# Side-chain requirements of a minibinder against an Arenimonas malthae JAB domain protein

The starting design is a 64-residue minibinder that rests two helices, joined by a loop, against a JAB domain-containing protein from Arenimonas malthae. All structures and effects on binding described here are computed predictions, plausible but not measured.

Target sequence: MPGVRALIGHLPRSLGRVLFEPRITAVVDTHRQVTATAPEAGGILLGFRRPPHLHVADLTEPLPTDERTRMWFHRNQNGHAQAALRHWERTNRTGDYLGEWHTHPEDWPNPSGKDLREWRMLLLEQRRPLVFLIVGIKGRWVGVGSGSAIAPIECVEVD

Starting design: QISESDFEKQAKEFQKLLSAAERAAENNKDGSGYGIISFLRRELRKFKKFAERNGFEGWRDLDF

Backbone model:
């Protein structure tokens, strides 16, 4: 059934898993850059840290004032910040910022050098594991960062 | 491109969001909220850099 499949991956050197609720993949997949002029999309990932697990339960999508090109996405307004705060408040201050997602125009995406540099800065500031999701035309790339290391993880769709 | 008045409105809203989050987090002794506050502070630094690039003046009193 479309839109009902969660995405689960295994965290490196851990018994933990990352879970993306079905809504996450359903939404990010609508942003695949399937036309020649489709701009890059992106947002943040929100959810819960339930050690050793990471549970991605919500996300943001591009906002009207965000800067976007085919190869680049930049958050330019406080709507993403408002969403993060709202998530924290609505979850009785147990929810958290878990990372970010964006699209790439190729079929089978891999992070760019720029992606990795930006993610390493996020990891330094957060001082806790983050999840990264890239959505290509045909596939997705998922990675987890911890400390200075960022590693891809293989994920499977589950009902 | 956003105008200076739109930027000032967004900056004020952002400062209110951050202040509220910091006040709420002061009551959390287990460190909960650190990730949200760290994210909000990073977003505010982006606003400051954007303001500097565009010569906007309404954010100079933001401190972090």
């Amino acid at each position: 059934m479309p839109g009902v499949r969660a995405l689960i991956g295994h965290l490196p050197r851990s018994l933990g898993r990352v879970l993306f609720e079905p809504r996450i993949t359903a939404v990010v997949d609508t942003h695949r850059q399937v036309t020649a002029t489709a701009p890059e999309a992106g947002g943040i990932l929100l959810g819960f840290r339930r050690p050793p697990h990471l549970h991605v339960a919500d996300l943001t999508e591009p906002l009207p004032t965000d800067e976007r090109t085919r190869m680049w996405f930049h958050r330019n307004q406080n709507g993403h910040a408002q969403a993060a705060l709202r998530h924290w408040e609505r979850t009785n201050r147990t929810g958290d910022y878990l990372g970010e997602w964006h699209t790439h125009p190729e079929d089978w995406p891999n992070p760019s050098g720029k992606d990795l540099r930006e993610w390493r800065m996020l990891l330094l500031e957060q001082r806790r594991p983050l999840v990264f999701l890239i959505v290509g035309i045909k596939g997705r790339w998922v990675g987890v960062g911890s400390g200075s290391a960022i590693a891809p993880i293989e994920c499977v769709e589950v009902d | 491109q956003i105008s200076e008045s739109d930027f000032e409105k967004q900056a004020k809203e952002f400062q209110k969001l951050l202040s509220a989050a910091e006040r709420a987090a002061e009551n959390n002794k287990d460190g909960s909220g650190y990730g949200i506050i760290s994210f909000l502070r990073r977003e505010l630094r982006k606003f400051k850099k954007f303001a500097e690039r565009n010569g906007f003046e309404g954010w100079r009193d933001l401190d972090f």

The binder's first helix follows a target helix, with Glu13 hydrogen-bonded to target Asn78, Phe14 against Ala81, Leu17 against Gln82 and Leu85, and Ala24 and Ala25 against Trp88. Its second helix sets Ile36, Phe39 and Leu40 on a largely nonpolar surface that includes target Ile44, Ala81, Ala84 and Tyr97. Nearby, binder Arg42 and Arg45 form salt bridges with target Glu125, and binder Glu43 pairs with target Arg75. Each variant is made from the running best, initially this design, and compared with it.

## 1. F39I

Incorporating F39I is predicted to reduce affinity sharply. Phe39, in the binder's second helix, lies against target Ile44, Ala84 and Tyr97, and with isoleucine there the binder cannot be placed reliably. Both residues are hydrophobic, so the site probably depends on the reach and flat shape of the phenyl ring. Phe39 stays.

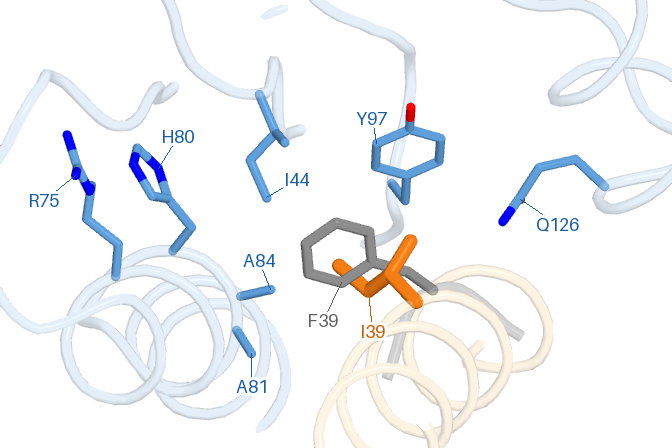
F39I among target Ile44, Ala84 and Tyr97, with the old side chain in gray, the new one in orange and target residues in blue. Here and below, any dashes link polar atoms that lie close in one sampled model; a bond that most other predictions lack is treated as absent in the text.

## 2. A25S

For the A25S variant, the interface is predicted to bind about as well as before. Ala25, in the first helix, rests on target Trp88, whereas serine only grazes the ring. This small contact appears to tolerate some loosening, but the hydroxyl brings no evident benefit, and alanine is kept.

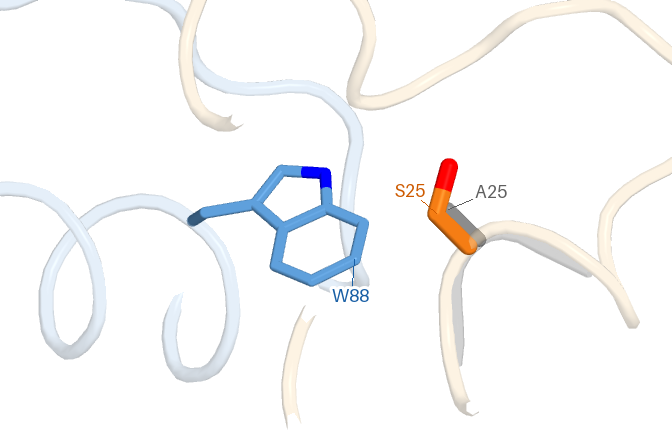
A25S beside target Trp88.

## 3. K46Y

The expected effect of K46Y is to weaken binding. Lys46, in the second helix, sits near the like charge of target Arg75. Tyrosine removes that apparent repulsion but finds no stable partner on the target. The contacts do not explain the loss, and the mutation is dropped.

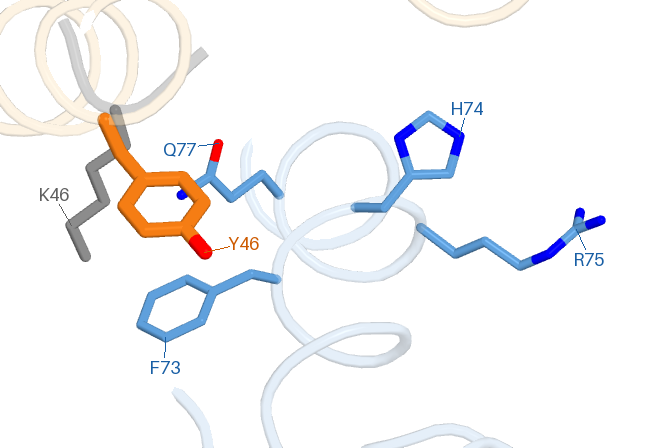
K46Y near target Phe73, His74, Arg75 and Gln77.

## 4. L17I, I36T, E43L and F47L

The binder with L17I, I36T, E43L and F47L is a far weaker predicted hit than the running best. It has no dependable binding mode, so only the original contacts can be read. Leu17 covers target Gln82 and Leu85, Ile36 nestles among Ala84, Trp88, Asp96 and Tyr97, Glu43 pairs with Arg75, and Phe47 leans on Gln77. Removing a salt bridge while disturbing so much packing may be more than the interface can absorb, although no single mutation can be blamed. None is kept.

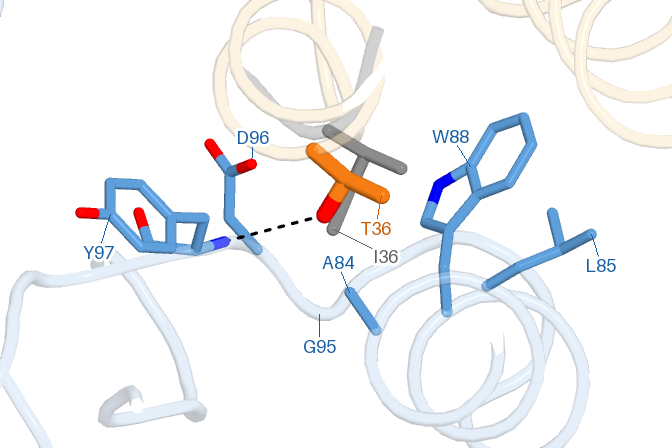
I36T, one of this variant's mutations, with target Ala84, Trp88, Asp96 and Tyr97.

## 5. Q10R, L17I, S32A and S38I

The combination of Q10R, L17I, S32A and S38I is predicted to be favorable for binding. In the second helix, Ser38 hydrogen-bonds to the backbone of target Glu125, whereas Ile38 lies against Glu125 and Gln126, whose methylene groups offer some nonpolar surface. The other new residues make only glancing contact with the target: Arg10 with His74, Ile17 with Leu85, and Ala32 with Arg93, Thr94 and Asp96.

Elsewhere in the binder, Ala21 meets target Trp88, and the backbones of Gly31 and Gly33 bond to Arg128 and Trp88, respectively. Binder Ala24 loosens from Trp88, and Tyr34 releases Glu125 and Gln126. The gain may come from the new packing or from a resettled loop, but the contributions cannot be separated here. All four mutations enter the running best.

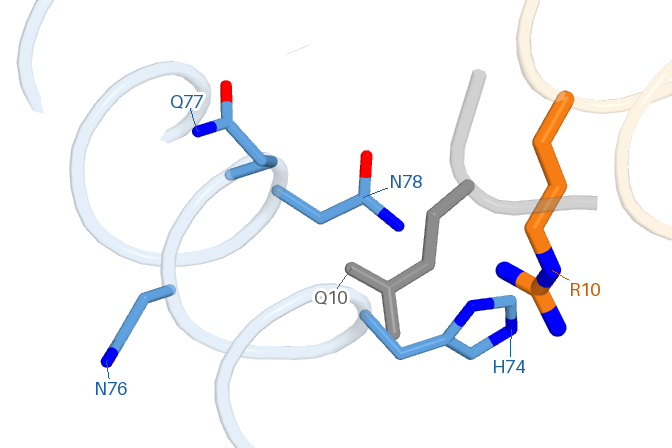
Q10R near target His74, Asn76, Gln77 and Asn78.

## 6. K29P, A32S, I36T and F47L

Incorporating K29P, A32S, I36T and F47L is expected to reduce affinity. Thr36 adds hydrogen bonds to target Asp96 and the Tyr97 backbone, but retains isoleucine's packing only at Ala84. Leu47 meets target Gln77, where Phe47 in the running best meets Phe73. In the binder's loop, Pro29 has no lasting contact, Ser32 touches only lightly, and the backbone bonds from Gly31 and Gly33 disappear. The new polar contacts seemingly fail to repay these combined losses, and the variant is set aside.

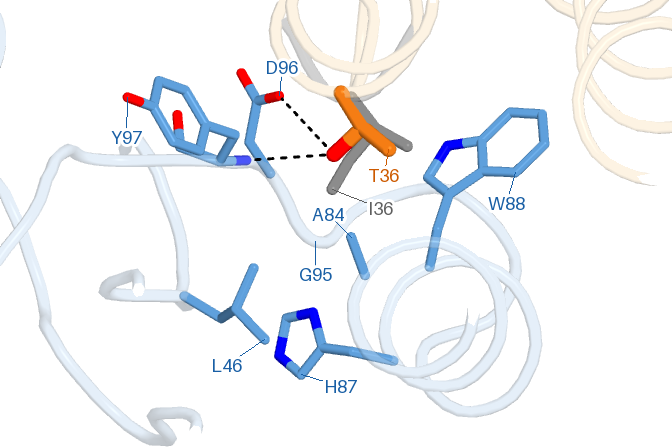
I36T in this combination, surrounded by target Ala84, Trp88, Asp96 and Tyr97.

## 7. A24P

For the A24P variant, the modelled interface binds better. Ala24, late in the first helix, only brushes target Trp88 and Arg93, while proline sits against both. Proline often disrupts helices, but here its compact ring plausibly fills a gap at little cost. Along the same helix, the Arg10 backbone and Glu13 gain hydrogen bonds to target Asn78, and Ile17 reaches Ala81, although Gly31 loses its bond to Arg128. A24P is carried forward.

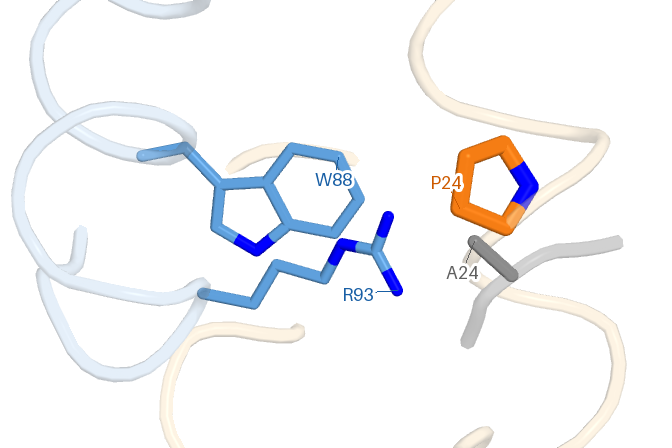
A24P beside target Trp88 and Arg93.

## 8. L40V

What L40V does to predicted binding is weaken it. Leu40, in the second helix, covers target Ala81, which the shorter valine scarcely reaches. Because alanine projects so little, the binder probably has to supply the length. New contacts from binder Arg10 to target Gln77 and from Glu43 to Ala81 do not compensate, and Leu40 remains.

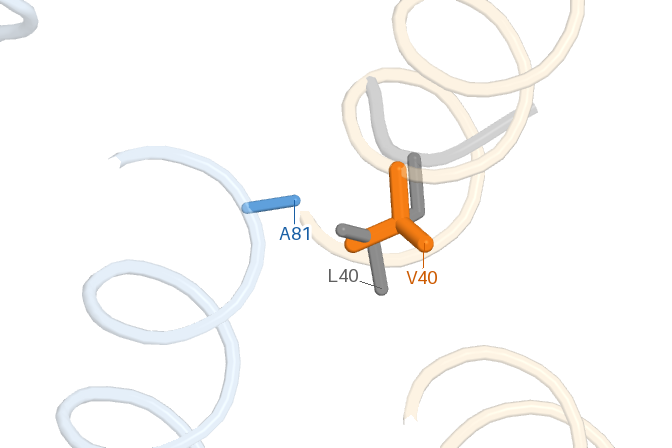
L40V opposite target Ala81.

## 9. P24W

The binder with P24W is predicted to be a weaker hit than the running best. Tryptophan still contacts target Trp88 and Arg93, and binder Asp30 gains a salt bridge to Arg128. However, binder Ala20 parts from Leu85, and Ala25 from Trp88. The bulky indole may push its neighbors away from the target. Proline is retained.

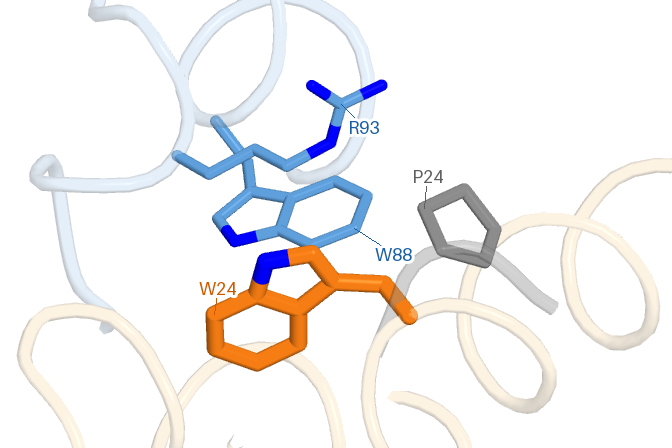
P24W beside target Trp88 and Arg93.

## 10. I38N

I38N is computed to be unfavorable for binding. Asparagine bonds to the backbone of target Glu125, as the original serine does, but gives up isoleucine's packing against Glu125 and Gln126. Binder Ala20 also leaves Leu85, while Ile17 and Tyr34 gain contact with Asn78 and Arg128, respectively. Nonpolar coverage seems more valuable here than a hydrogen bond that must compete with water, and Ile38 stays.

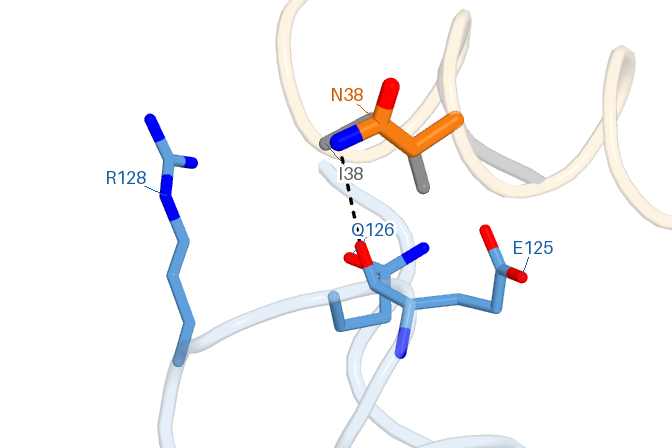
I38N with target Glu125, Gln126 and Arg128.

## 11. R42Y

Incorporating R42Y is predicted to leave affinity essentially unaltered. Arg42, in the second helix, lies along target Leu122 and Glu125 and forms a salt bridge with the latter. Tyrosine preserves the packing without the charge. Either the salt bridge contributes little, or gains elsewhere, such as binder Phe14 against target Gln77, offset its loss. The running best keeps arginine.

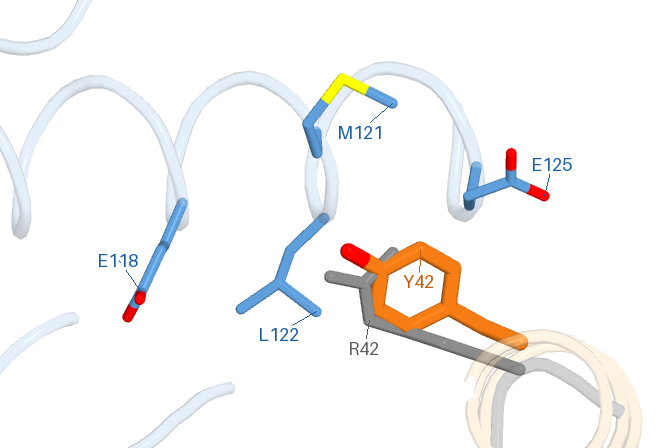
R42Y near target Glu118, Met121, Leu122 and Glu125.

## 12. F39H

For the F39H variant, the interface is expected to bind worse. Histidine maintains contact with target Ile44 and Tyr97 but loses Ala84. Unlike isoleucine, it supports a defined complex, which suggests that a flat ring meets part of the site's needs and that the larger, less polar phenyl ring meets them better. Phe39 is again retained.

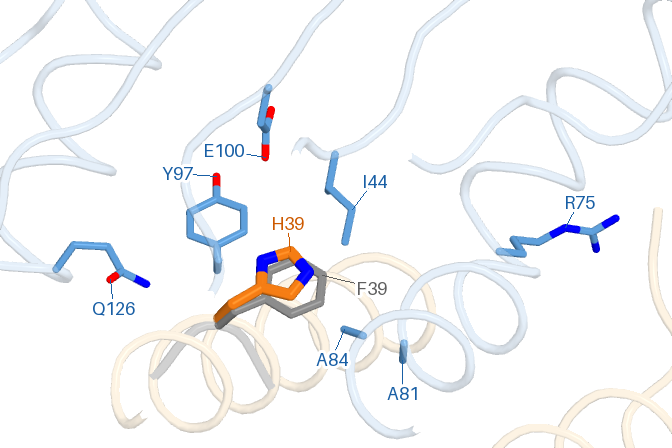
F39H among target Ile44, Ala84 and Tyr97.

## 13. G31L

The predicted effect of G31L is to strengthen binding. Gly31, in the binder's loop, skims target Arg128, while leucine lightly touches Trp88. Farther away, binder Phe14 gains contact with Gln77. These small changes do not clearly explain the improvement, though replacing a flexible glycine may steady the loop. G31L joins the running best.

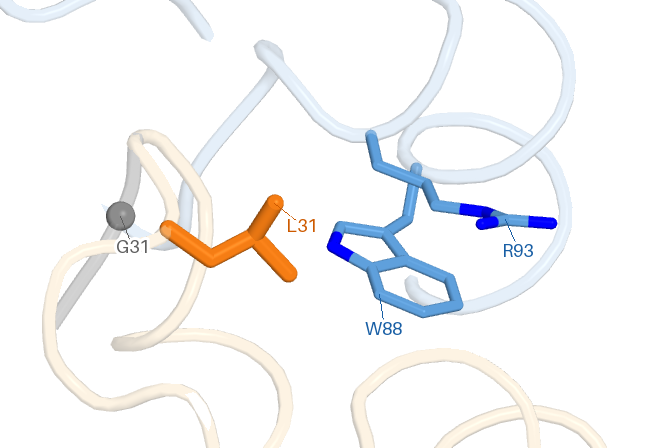
G31L near target Trp88 and Arg93.

## 14. F14V, L31R, I38Q and L40D

The binder with F14V, L31R, I38Q and L40D is a much weaker predicted hit than the running best, and its position on the target is uncertain. Valine removes the ring that covers target Gln77, Asn78 and Ala81, while arginine and glutamine replace nonpolar side chains near Trp88 and Glu125, respectively. Asp40 would bring a charge against target Ala81, which cannot balance it. Any of these could contribute, and all are discarded.

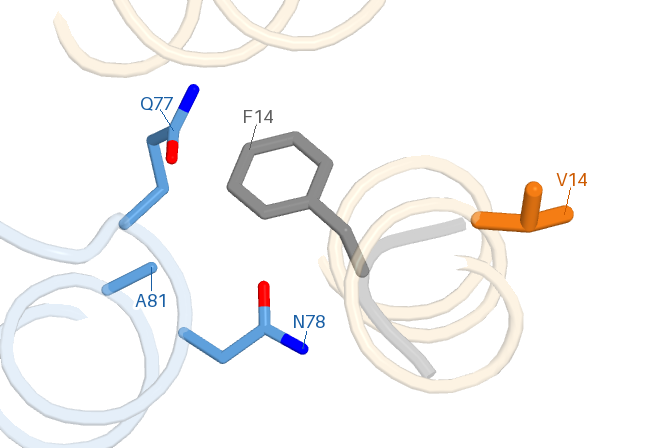
F14V with target Gln77, Asn78 and Ala81, the variant being superimposed on the earlier design's pose.

## 15. E13Y, A32P, E43R and R45F

Together, E13Y, A32P, E43R and R45F are predicted to be strongly unfavorable for binding. Arg43 hydrogen-bonds to target Gln77 but forfeits the salt bridge with Arg75, and Phe45 gives up the bridge to Glu125 without a lasting replacement. Tyr13 shifts its hydrogen bond from target Asn78 to Gln82, while Pro32 rests on Thr94 as alanine does. Binder Arg10, Phe14 and Ile17 also lose contacts. Poorer charge complementarity is a likely cause, though it is not isolated, and the running best is unchanged.

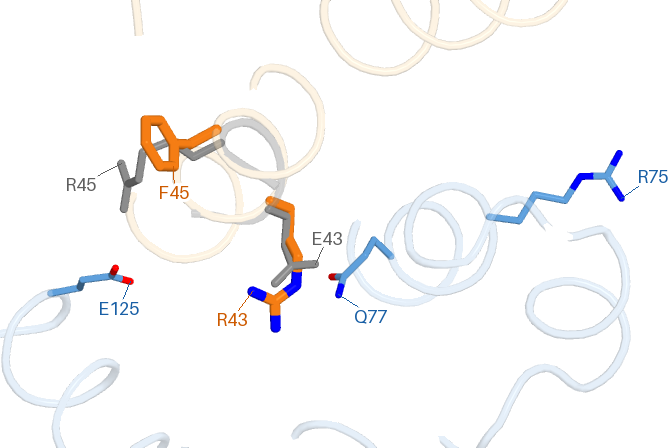
E43R and R45F with target Arg75, Gln77 and Glu125.

## 16. I36T

Incorporating I36T alone is predicted to reduce affinity. Threonine keeps the backbone bond to target Asp96 and the packing against Ala84 and Trp88, but exchanges packing against Asp96 and Tyr97 for hydrogen bonds. Binder Arg10 gains contacts, while Glu13 and Ala25 lose some. The site appears to favor hydrophobic bulk over added polar bonds, consistent with both earlier combinations containing I36T. Isoleucine is kept.

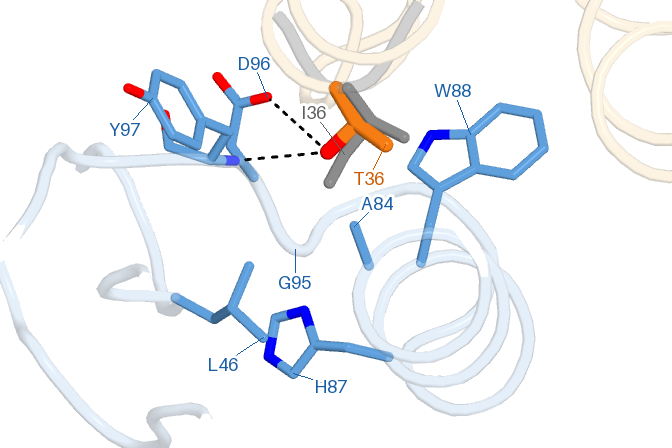
I36T alone among target Ala84, Trp88, Asp96 and Tyr97.

## The resulting design and what the target favors

The best design overall is variant 13, which carries Q10R, L17I, A24P, G31L, S32A and S38I. It is predicted to bind far better than the starting design, with a confidently modelled interface.

Final design: QISESDFEKRAKEFQKILSAAERPAENNKDLAGYGIIIFLRRELRKFKKFAERNGFEGWRDLDF

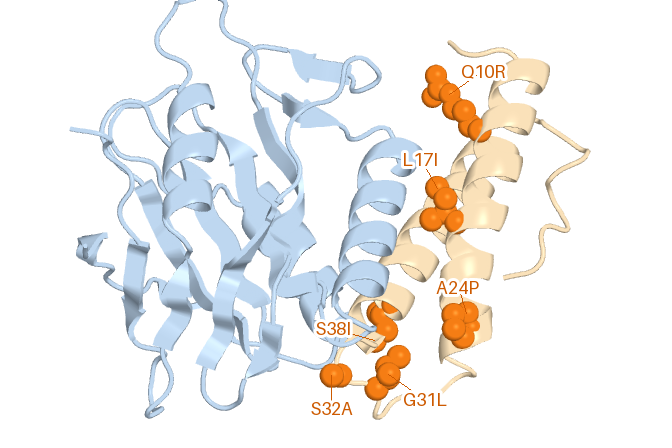
The whole final complex, with the target in pale blue, the binder in pale orange and side chains that differ from the start as orange spheres.

The predictions favor a hydrophobic center on the binder's second helix: a phenyl ring at 39 against target Ile44, Ala84 and Tyr97, isoleucine at 36 beside Trp88, and leucine's reach at 40 toward Ala81. They also favor isoleucine at 38, although its target partners, Glu125 and Gln126, are polar. Around target Trp88, they prefer compact proline at binder position 24 and leucine over glycine at 31. Binder Phe14 and Ile17 cover the target helix, though neither is tested alone.

At the edges, the predictions support keeping Lys46 and, less directly, an acid at 43 facing target Arg75 and a base at 45 facing Glu125. Binder position 25 tolerates serine, and 42 tolerates tyrosine. The changes they disfavor are smaller or more polar side chains in the hydrophobic center, a bulky ring at 24, and hydrogen bonds gained at the expense of close packing.